# Exploring a minibinder for a Dcp1-like decapping protein

A tryptophan on one of the target's strands lies within reach of both helices of a 68-residue minibinder, in a site rich in aromatic side chains. The target is a Dcp1-like decapping protein, or possibly one domain of it, from Fungi incertae sedis.

Target sequence: MNADARVALNLRVLKRHDKCIRRIVDSTSFAVVYTFSRETKEWTKAGVEGTLFLVERSVSPLYGFFIMNRLGLENFSASLNRSMEIILTPEFVIYQNDTGKVYGLWAYEATDRERIGNMLIE

Starting binder: SYSRYSKKTLEFILSFLRFVLKDFQRILERAEKNGGNPGDIEKYQRIIKEVEQAMQEIQDAIKELEQQ

Computed backbone of the complex, before any changes:
């Protein structure tokens, strides 16, 4: 399957989950999601790993990311907005969402980590 | 640069990286046991080294803050 066909297929799948997704801005082959519990003060695996897509939406919030989870049926999505508190390095991202949940994100490929990290701070 | 973060924040980042390190060490161990793709094994080894390097940089930054 060539790159254009793969993008079209991925976009079709993403639109089934969020019909407002207009295009895939970028993607990485694998990312792993971790969560931090403030109650136990422990990190755990979120049970989410797979291809991460940085997406542009037709309505606000205009940008977000989506991970097609290889481990189960539940995928992961997050909106990009100015209320996020982000710790950003070339290797990883730690962020807190609107509800106060804290996530860590590690990408498999070094070049993907830099690119995805930079996009998350937009 | 890690110098922009407080000691408390650096310790939090370090806790995350310790967990990531453990996770990838386990992934590597399973790949080695199960005869995984040699390219994937080399990739996991590289990631582990990258995590260890980041952890060392953070530990050094914490030591600098403690000496000020």
């Amino acid at each position: 399957m060539n790159a254009d066909a793969r993008v079209a297929l991925n976009l079709r799948v993403l639109k089934r989950h969020d019909k407002c997704i207009r295009r895939i801005v970028d993607s990485t082959s694998f990312a792993v999601v971790y969560t931090f519990s403030r109650e136990t003060k422990e990190w755990t695996k979120a049970g989410v790993e797979g291809t991460l897509f940085l997406v542009e939406r037709s309505v606000s919030p205009l940008y977000g990311f989506f991970i097609m989870n290889r481990l189960g049926l539940e995928n992961f999505s997050a909106s990009l907005n100015r209320s996020m508190e982000i710790i950003l390095t070339p290797e990883f991202v730690i962020y807190q969402n609107d509800t106060g949940k804290v996530y860590g994100l590690w990408a498999y490929e070094a070049t993907d980590r830099e690119r995805i990290g930079n996009m998350l701070i937009e | 640069s890690y110098s922009r973060y407080s000691k408390k924040t650096l310790e939090f980042i370090l806790s995350f990286l310790r967990f990531v390190l453990k996770d990838f060490q386990r992934i590597l161990e399973r790949a080695e046991k199960n005869g995984g793709n040699p390219g994937d094994i080399e990739k996991y080894q590289r990631i582990i080294k990258e995590v260890e390097q980041a952890m060392q940089e953070i530990q050094d930054a914490i030591k600098e803050l403690e000496q000020q």

All structures and outcomes here are computed predictions, and none is an experimental measurement.

That tryptophan is the target's Trp106. The binder's first helix runs past it and across the target's Tyr34, Trp43 and Phe92, its second helix reaches toward target Tyr108, and its opening loop rests by target Ile87 and Thr89. Each trial mutates the best design so far, called the incumbent, and is compared with it.

## Ile58→Val

In what direction, if any, does Ile58→Val move binding? Upward, according to the prediction. Binder position 58 lies in the second helix, and neither isoleucine nor the smaller valine keeps a steady hold on the target, so the contacts do not explain the gain. Val58 is carried forward.

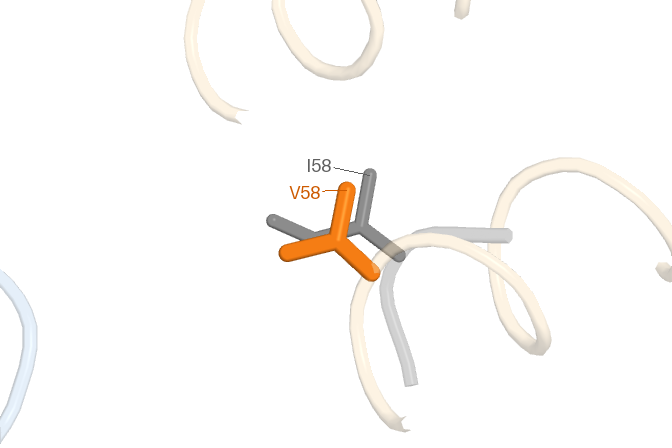
Ile58→Val is shown with the old side chain gray and the new one orange; target residues, blue in close-ups, are too distant to appear here. The close-ups each come from a single predicted structure, whose polar contacts are dashed; a bond that most other predictions lack is treated as absent in the text.

## Asp23→Glu

Which binds more strongly, Asp23→Glu or the incumbent? The incumbent, by a wide predicted margin. In the binder's first helix, Asp23 packs against target Tyr34 and Lys45, hydrogen-bonding to the former and forming a salt bridge with the latter. Glutamate keeps the lysine but loses the tyrosine, and binder Val20 and Val51 come away from target Trp106. Since the charge is unchanged, the extra carbon probably spoils a close geometric fit.

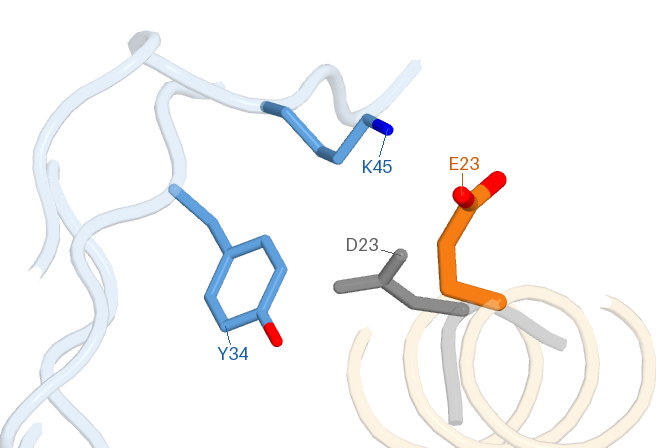
Asp23→Glu is shown beside target Tyr34 and Lys45.

## Tyr5→Phe/Leu65→Ala

With Tyr5→Phe/Leu65→Ala, is binding tightened or loosened? Seemingly neither in the prediction, so the incumbent stays. Without its hydroxyl, binder loop residue 5 loses a hydrogen bond to the backbone of target Leu88, though it still leans on target Ile87 and adds Thr89. Binder Arg4 now bonds to that backbone and Tyr2 meets target Phe92, which may compensate. Position 65, in the second helix, has no lasting target contact either way.

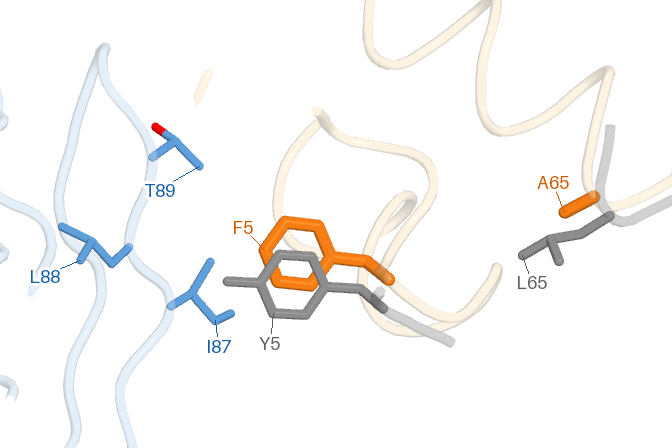
The Tyr5→Phe/Leu65→Ala close-up includes target Ile87, Leu88 and Thr89.

## Ser15→Phe/Phe16→Gln

Would Ser15→Phe/Phe16→Gln help or hurt the interaction? It is predicted to hurt badly. In the incumbent's first helix, Ser15 hydrogen-bonds to target Trp43, while Phe16 nestles among target Tyr34, Trp43, Phe92, Ile94 and Gly104. The variant cannot be placed reliably on the target, so its contacts are unknown. A polar amide probably suits that greasy pocket poorly, but replacing the serine with a bulky ring could matter too.

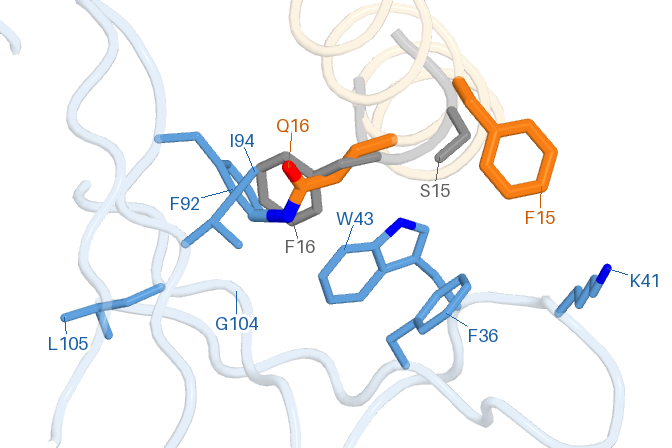
Ser15→Phe/Phe16→Gln is drawn with target residues including Phe36, Trp43, Phe92 and Ile94.

## Phe16→Lys/Ala54→Val

Which way, if any, does Phe16→Lys/Ala54→Val shift binding? Steeply downward, as modelled. Binder Phe16 ordinarily fills its pocket and Ala54, in the second helix, touches target Glu91, but no trustworthy arrangement emerges for the variant. Burying a charge among nonpolar side chains is generally costly, which makes lysine a plausible cause, although its effect cannot be separated from the valine's.

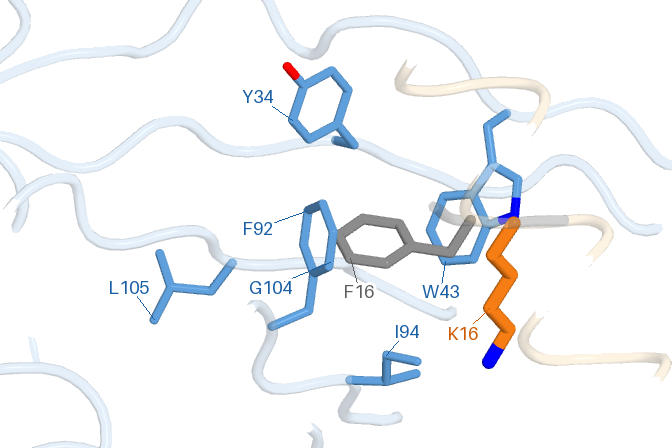
Phe16→Lys appears amid target Tyr34, Trp43, Phe92, Ile94, Gly104 and Leu105.

## Phe12→Leu/Val51→Glu

Rank Phe12→Leu/Val51→Glu against the incumbent: which is stronger? The incumbent is predicted to be far stronger. Leucine at first-helix position 12 still meets target Phe36 and Trp43 but no longer reaches Val102. In the second helix, Glu51 trades valine's packing against target Trp106 for a hydrogen bond, and both it and binder Glu50 sit near the target's negative Glu91. Thinner packing and charge repulsion may both contribute.

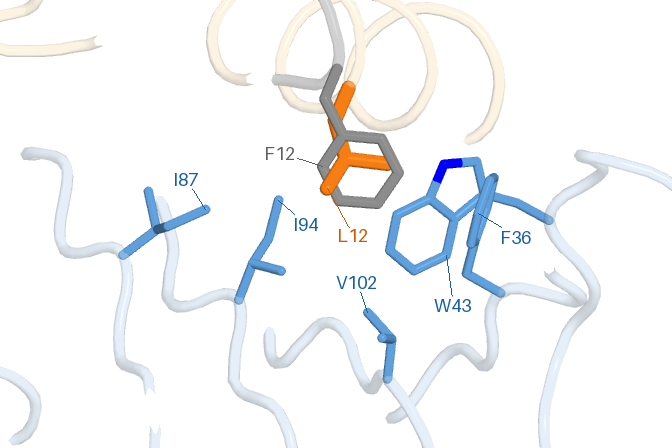
Phe12→Leu is shown with target Phe36, Trp43, Ile87, Ile94 and Val102.

## Phe16→Met/Ala54→Lys

Does Phe16→Met/Ala54→Lys tighten or loosen binding? It loosens it greatly, by the look of the prediction. Binder Met16 keeps most of the phenylalanine's neighbours but loses target Tyr34, while Lys54 rests against target Glu91 as alanine does. Binder Ile13 also slides from target Ile87 to Thr89. A flexible chain may be a poor substitute for a flat ring even when it is hydrophobic, though the lysine could share responsibility.

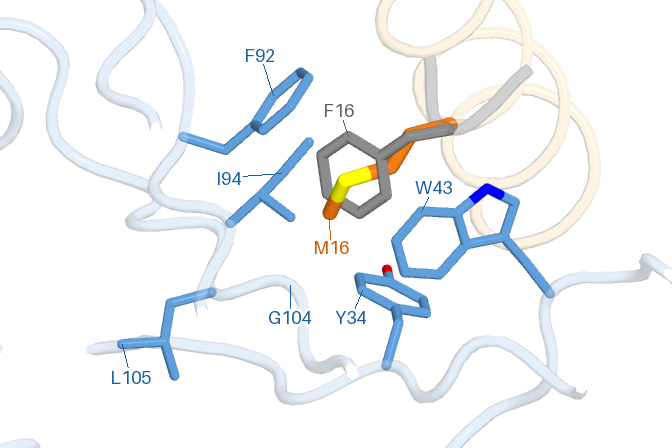
Phe16→Met is pictured among target residues including Tyr34, Trp43, Phe92 and Ile94.

## Tyr2→Lys/Val20→Asn

Is Tyr2→Lys/Val20→Asn a help or a hindrance? A hindrance to predicted binding. In the binder's loop, Tyr2 lies against target Thr89 and hydrogen-bonds to Glu91, whereas lysine only grazes target Pro90 and Glu91. In the first helix, Val20 packs against target Tyr34 and Trp106. Asparagine instead hydrogen-bonds to Tyr34, and binder Asp23 loses its hold on that ring. The new bond may merely displace an old one while packing is lost at both sites.

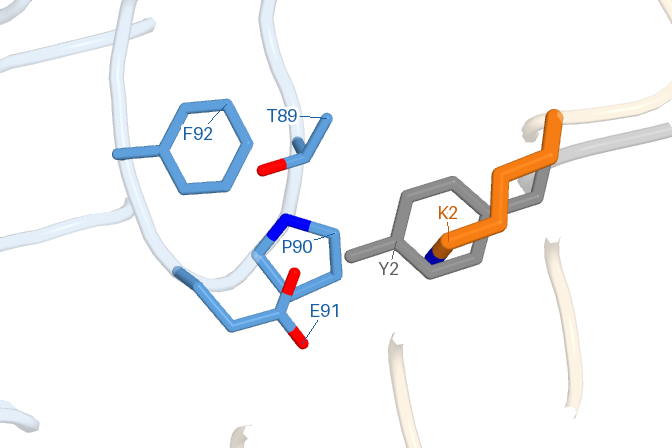
Tyr2→Lys is shown near target Thr89, Pro90, Glu91 and Phe92.

## Ile27→Arg/Glu50→Met

Where, if anywhere, does Ile27→Arg/Glu50→Met take binding? Upward, in the computed comparison. Ile27, in the binder's first helix, hardly reaches target Lys45; arginine forms a salt bridge with target Glu49, despite lying near that positive lysine. In the second helix, residue 50 gives up a salt bridge with target Arg113 and, as methionine, settles against target Trp106 and Tyr108. The new charge pair, the added nonpolar contact or both could account for the gain. Both mutations join the incumbent.

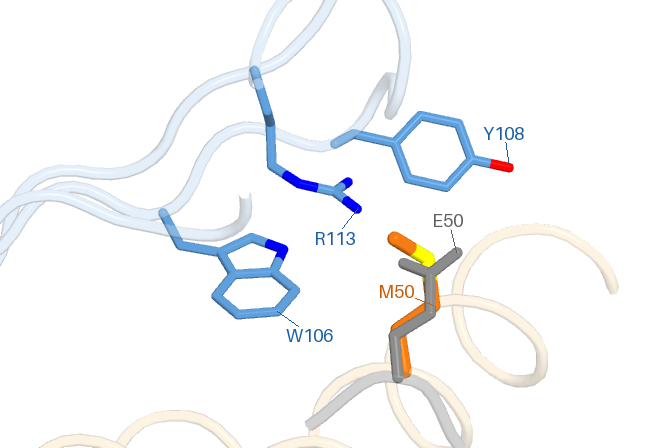
Glu50→Met is drawn with target Trp106, Tyr108 and Arg113.

## Ile13→Ala/Phe19→Glu

Which holds the target better, Ile13→Ala/Phe19→Glu or the incumbent? Neither; their predicted binding looks equivalent, and the pair is not kept. In the first helix, Ala13 touches target Ile87 and Phe92 just as isoleucine does. Glu19 retains target Tyr34 and Trp43 but lets go of Thr44 and Lys45. Meanwhile binder Phe12, Phe16 and Leu17 gain contact with target Ile94, Leu105 and Trp106, respectively, so gains and losses may cancel.

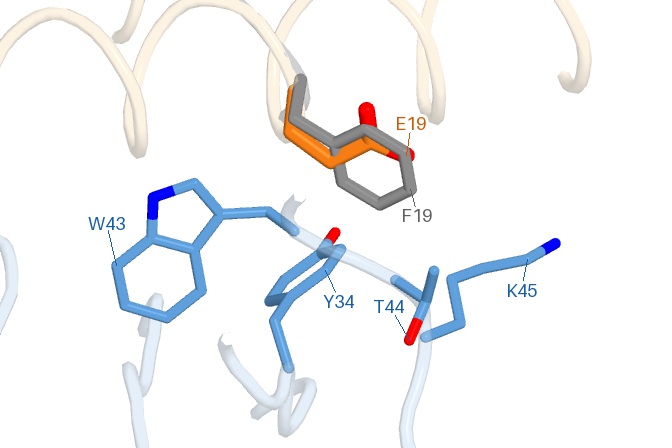
Phe19→Glu appears beside target Tyr34, Trp43, Thr44 and Lys45.

## Leu17→His

With Leu17→His, is the grip tighter or looser? Looser, as modelled. Either side chain at this first-helix position touches target Phe92, but the second helix suffers: binder Met50 and Val51 lose target Trp106, and binder Ile47 loses target Phe30. New contacts from binder Phe12 and Ile13 evidently do not make up for that. The more polar, rigid histidine may disturb how the two helices sit together on the target.

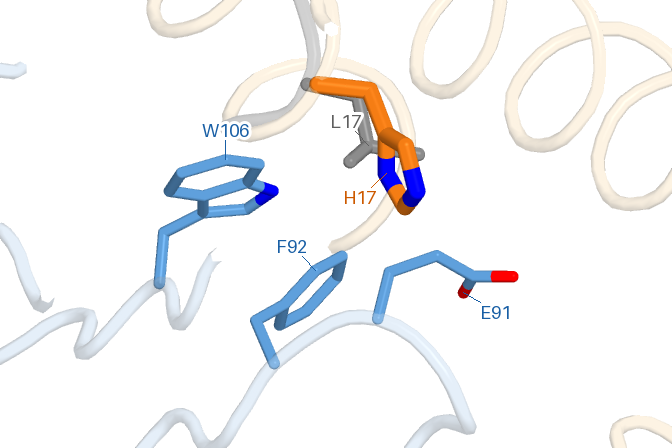
Leu17→His is shown with target Glu91, Phe92 and Trp106.

## Val20→Met

Would Val20→Met help or hurt? The prediction has it hurting a great deal. Like valine, binder Met20 contacts target Tyr34 and Trp106, yet binder Phe24 and Ile47 part from target Phe30, and binder Val51 from Trp106. The longer side chain probably props the surfaces apart. Together with the asparagine variant, this suggests that position 20 needs to be both compact and nonpolar.

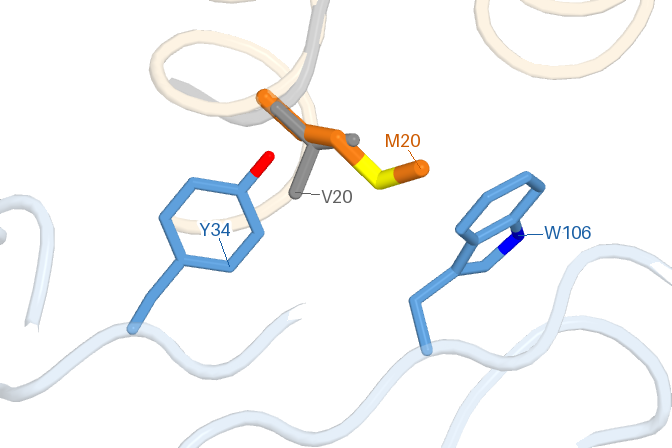
Val20→Met is pictured alongside target Tyr34 and Trp106.

## Phe16→Ile/Arg46→Met

In what direction, if any, does Phe16→Ile/Arg46→Met push binding? Downward, by prediction. Binder Ile16 keeps target Trp43, Phe92 and Ile94 but misses Tyr34 and Gly104. In the second helix, Met46 stays against target Tyr108 without arginine's hydrogen bond, and binder Val20 and Met50 lose target Trp106. An underfilled pocket is a reasonable explanation, although the missing bond may add to the cost.

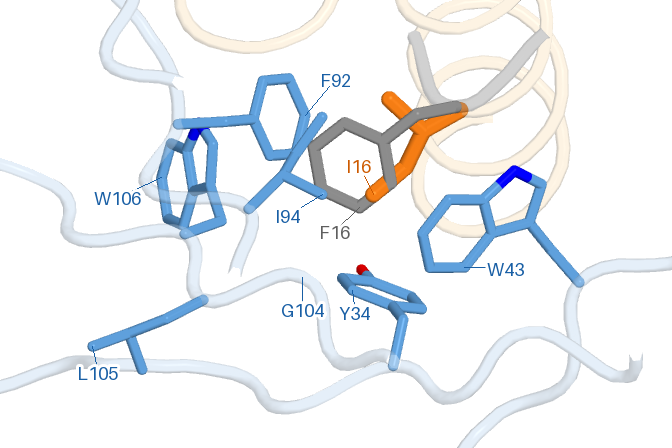
Phe16→Ile is drawn among target residues including Tyr34, Trp43, Phe92, Ile94 and Gly104.

## Ser15→Leu/Asp23→Trp

Set Ser15→Leu/Asp23→Trp beside the incumbent: which binds more strongly? The incumbent is expected to, by a long way. These mutations remove the binder groups that hydrogen-bond to target Trp43 and Tyr34 and pair with target Lys45. The variant's placement is too uncertain to reveal new contacts. Small polar residues seem to suit these spots better than bulky hydrophobic ones, but the trial cannot apportion the loss.

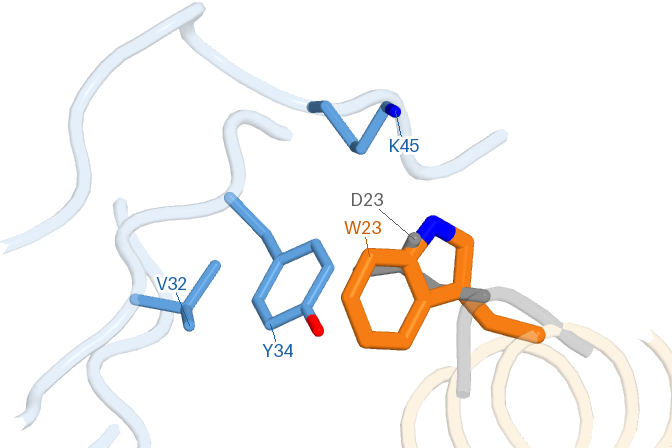
Asp23→Trp is shown near target Val32, Tyr34 and Lys45.

## Phe12→Gln/Phe16→Trp

Is binding tightened or loosened by Phe12→Gln/Phe16→Trp? Much loosened, in the prediction. Binder Trp16 keeps all of phenylalanine's partners and extends to target Leu105 and Trp106. Binder Gln12, however, gives up target Phe36 and Val102 and only brushes Trp43, which also loses its hydrogen bond from binder Ser15. The vacated patch, crowding by the larger ring or both may be responsible; touching more residues need not mean fitting better.

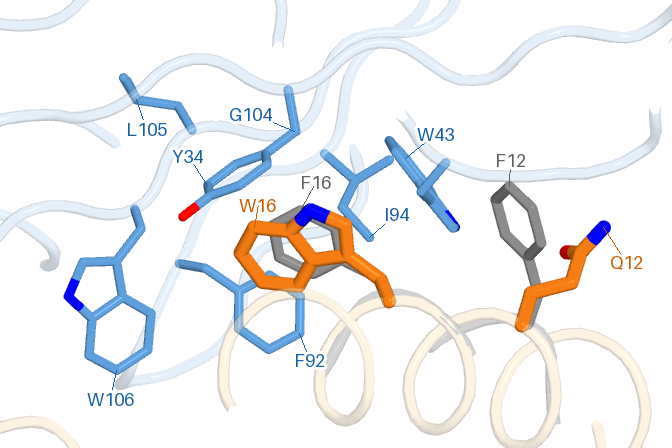
Phe12→Gln/Phe16→Trp appears with target residues including Tyr34, Trp43, Phe92, Leu105 and Trp106.

## Ile13→Tyr/Val20→Trp

Does Ile13→Tyr/Val20→Trp aid or harm the interaction? It does severe harm to modelled binding. Binder Tyr13 leaves target Ile87 and gains hydrogen bonds to Thr89 and Glu91, while binder Trp20 adds target Phe92 to valine's contacts. Farther along the helix, Asp23 stops packing against target Tyr34, and Phe24 against target Phe30. This resembles the wedging suspected with Met20, though the bulk of Tyr13 may also count.

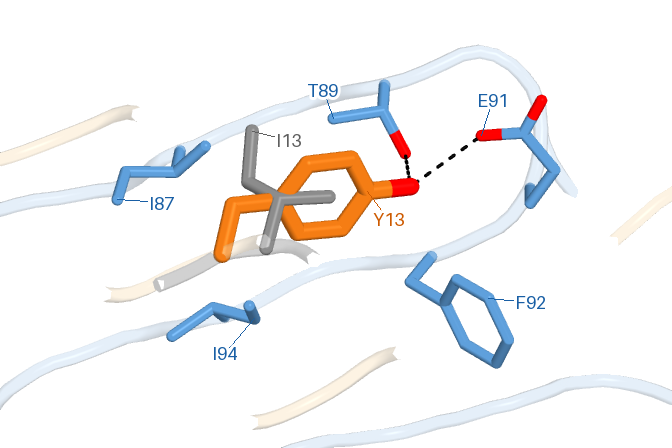
Ile13→Tyr is drawn with target Ile87, Thr89, Glu91, Phe92 and Ile94.

## Phe24→Arg

Which way, if at all, does Phe24→Arg move binding? Sharply downward, as computed. Phe24, in the binder's first helix, covers target Phe30 and Val32. Arginine exchanges that packing for a hydrogen bond to target Tyr34 and a salt bridge with target Glu49, already the partner of binder Arg27. These polar links apparently cannot repay the loss of hydrophobic cover.

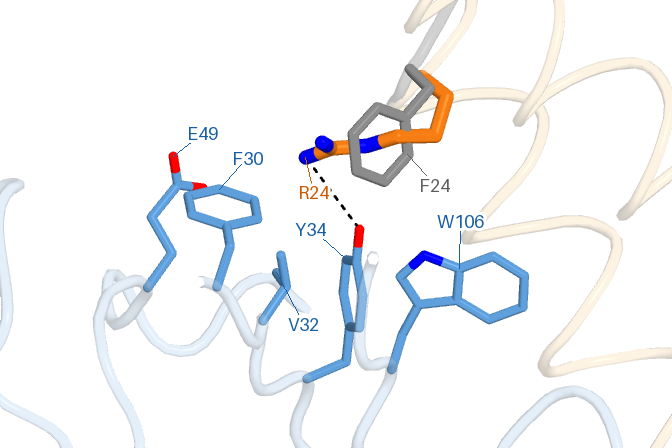
Phe24→Arg is shown among target Phe30, Val32, Tyr34, Glu49 and Trp106.

## Ile13→Ala/Ile47→Leu

Would Ile13→Ala/Ile47→Leu help or hurt binding? It is predicted to help, and both mutations are kept. Binder Ala13 preserves contact with target Ile87 and Phe92, while binder Thr9 and Phe12 gain target Ile86, and Tyr2 gains target Ile87. In the second helix, Leu47 keeps target Phe30 but releases Trp106 and Tyr108. The smaller alanine may let its neighbours settle closer, but neither mutation is tested alone, so neither can take the credit.

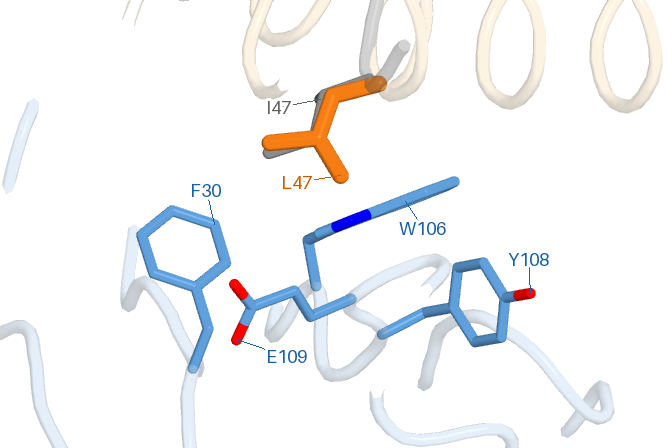
Ile47→Leu is pictured with target Phe30, Trp106, Tyr108 and Glu109.

## What this target wants from a binder

The best design overall carries Ile13→Ala/Ile27→Arg/Ile47→Leu/Glu50→Met/Ile58→Val. Its interface is confidently modelled, and it is predicted to bind far better than the starting design.

Final binder: SYSRYSKKTLEFALSFLRFVLKDFQRRLERAEKNGGNPGDIEKYQRLIKMVEQAMQEVQDAIKELEQQ

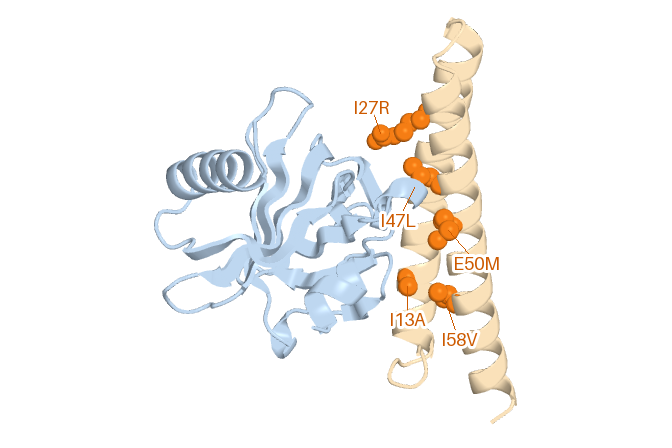
The whole final complex is shown with the target pale blue, the binder pale orange and the side chains that differ from the start as orange spheres.

The predictions favor a closely fitted hydrophobic face on the binder's first helix. Phe16 occupies the pocket lined by target Tyr34, Trp43, Phe92 and Ile94, and Phe12 covers target Phe36 and Val102. Every variant replacing either ring fares worse, although each also carries another mutation. Single mutations give firmer support to leucine over histidine at position 17, compact valine at 20 and nonpolar phenylalanine at 24.

Around that face, the predictions favor well-placed polar groups, above all the short Asp23 against target Tyr34 and Lys45. Binder Ser15, bonded to target Trp43, also looks worth keeping, though it is only changed in pairs. Two combinations are favored as well: Arg27 reaching target Glu49 with Met50 lying on target Trp106 and Tyr108, and a small Ala13 with Leu47 against target Phe30. Binder positions 5, 19 and 65 appear more forgiving in the pairs tried, and the benefit of Val58 remains unexplained.

The predictions disfavor polar or charged side chains in the hydrophobic centre, extra bulk at binder position 20 and, more tentatively, a negative charge at 51 near target Glu91. Above all, they favor keeping the central packing intact over trading it for a new hydrogen bond or salt bridge.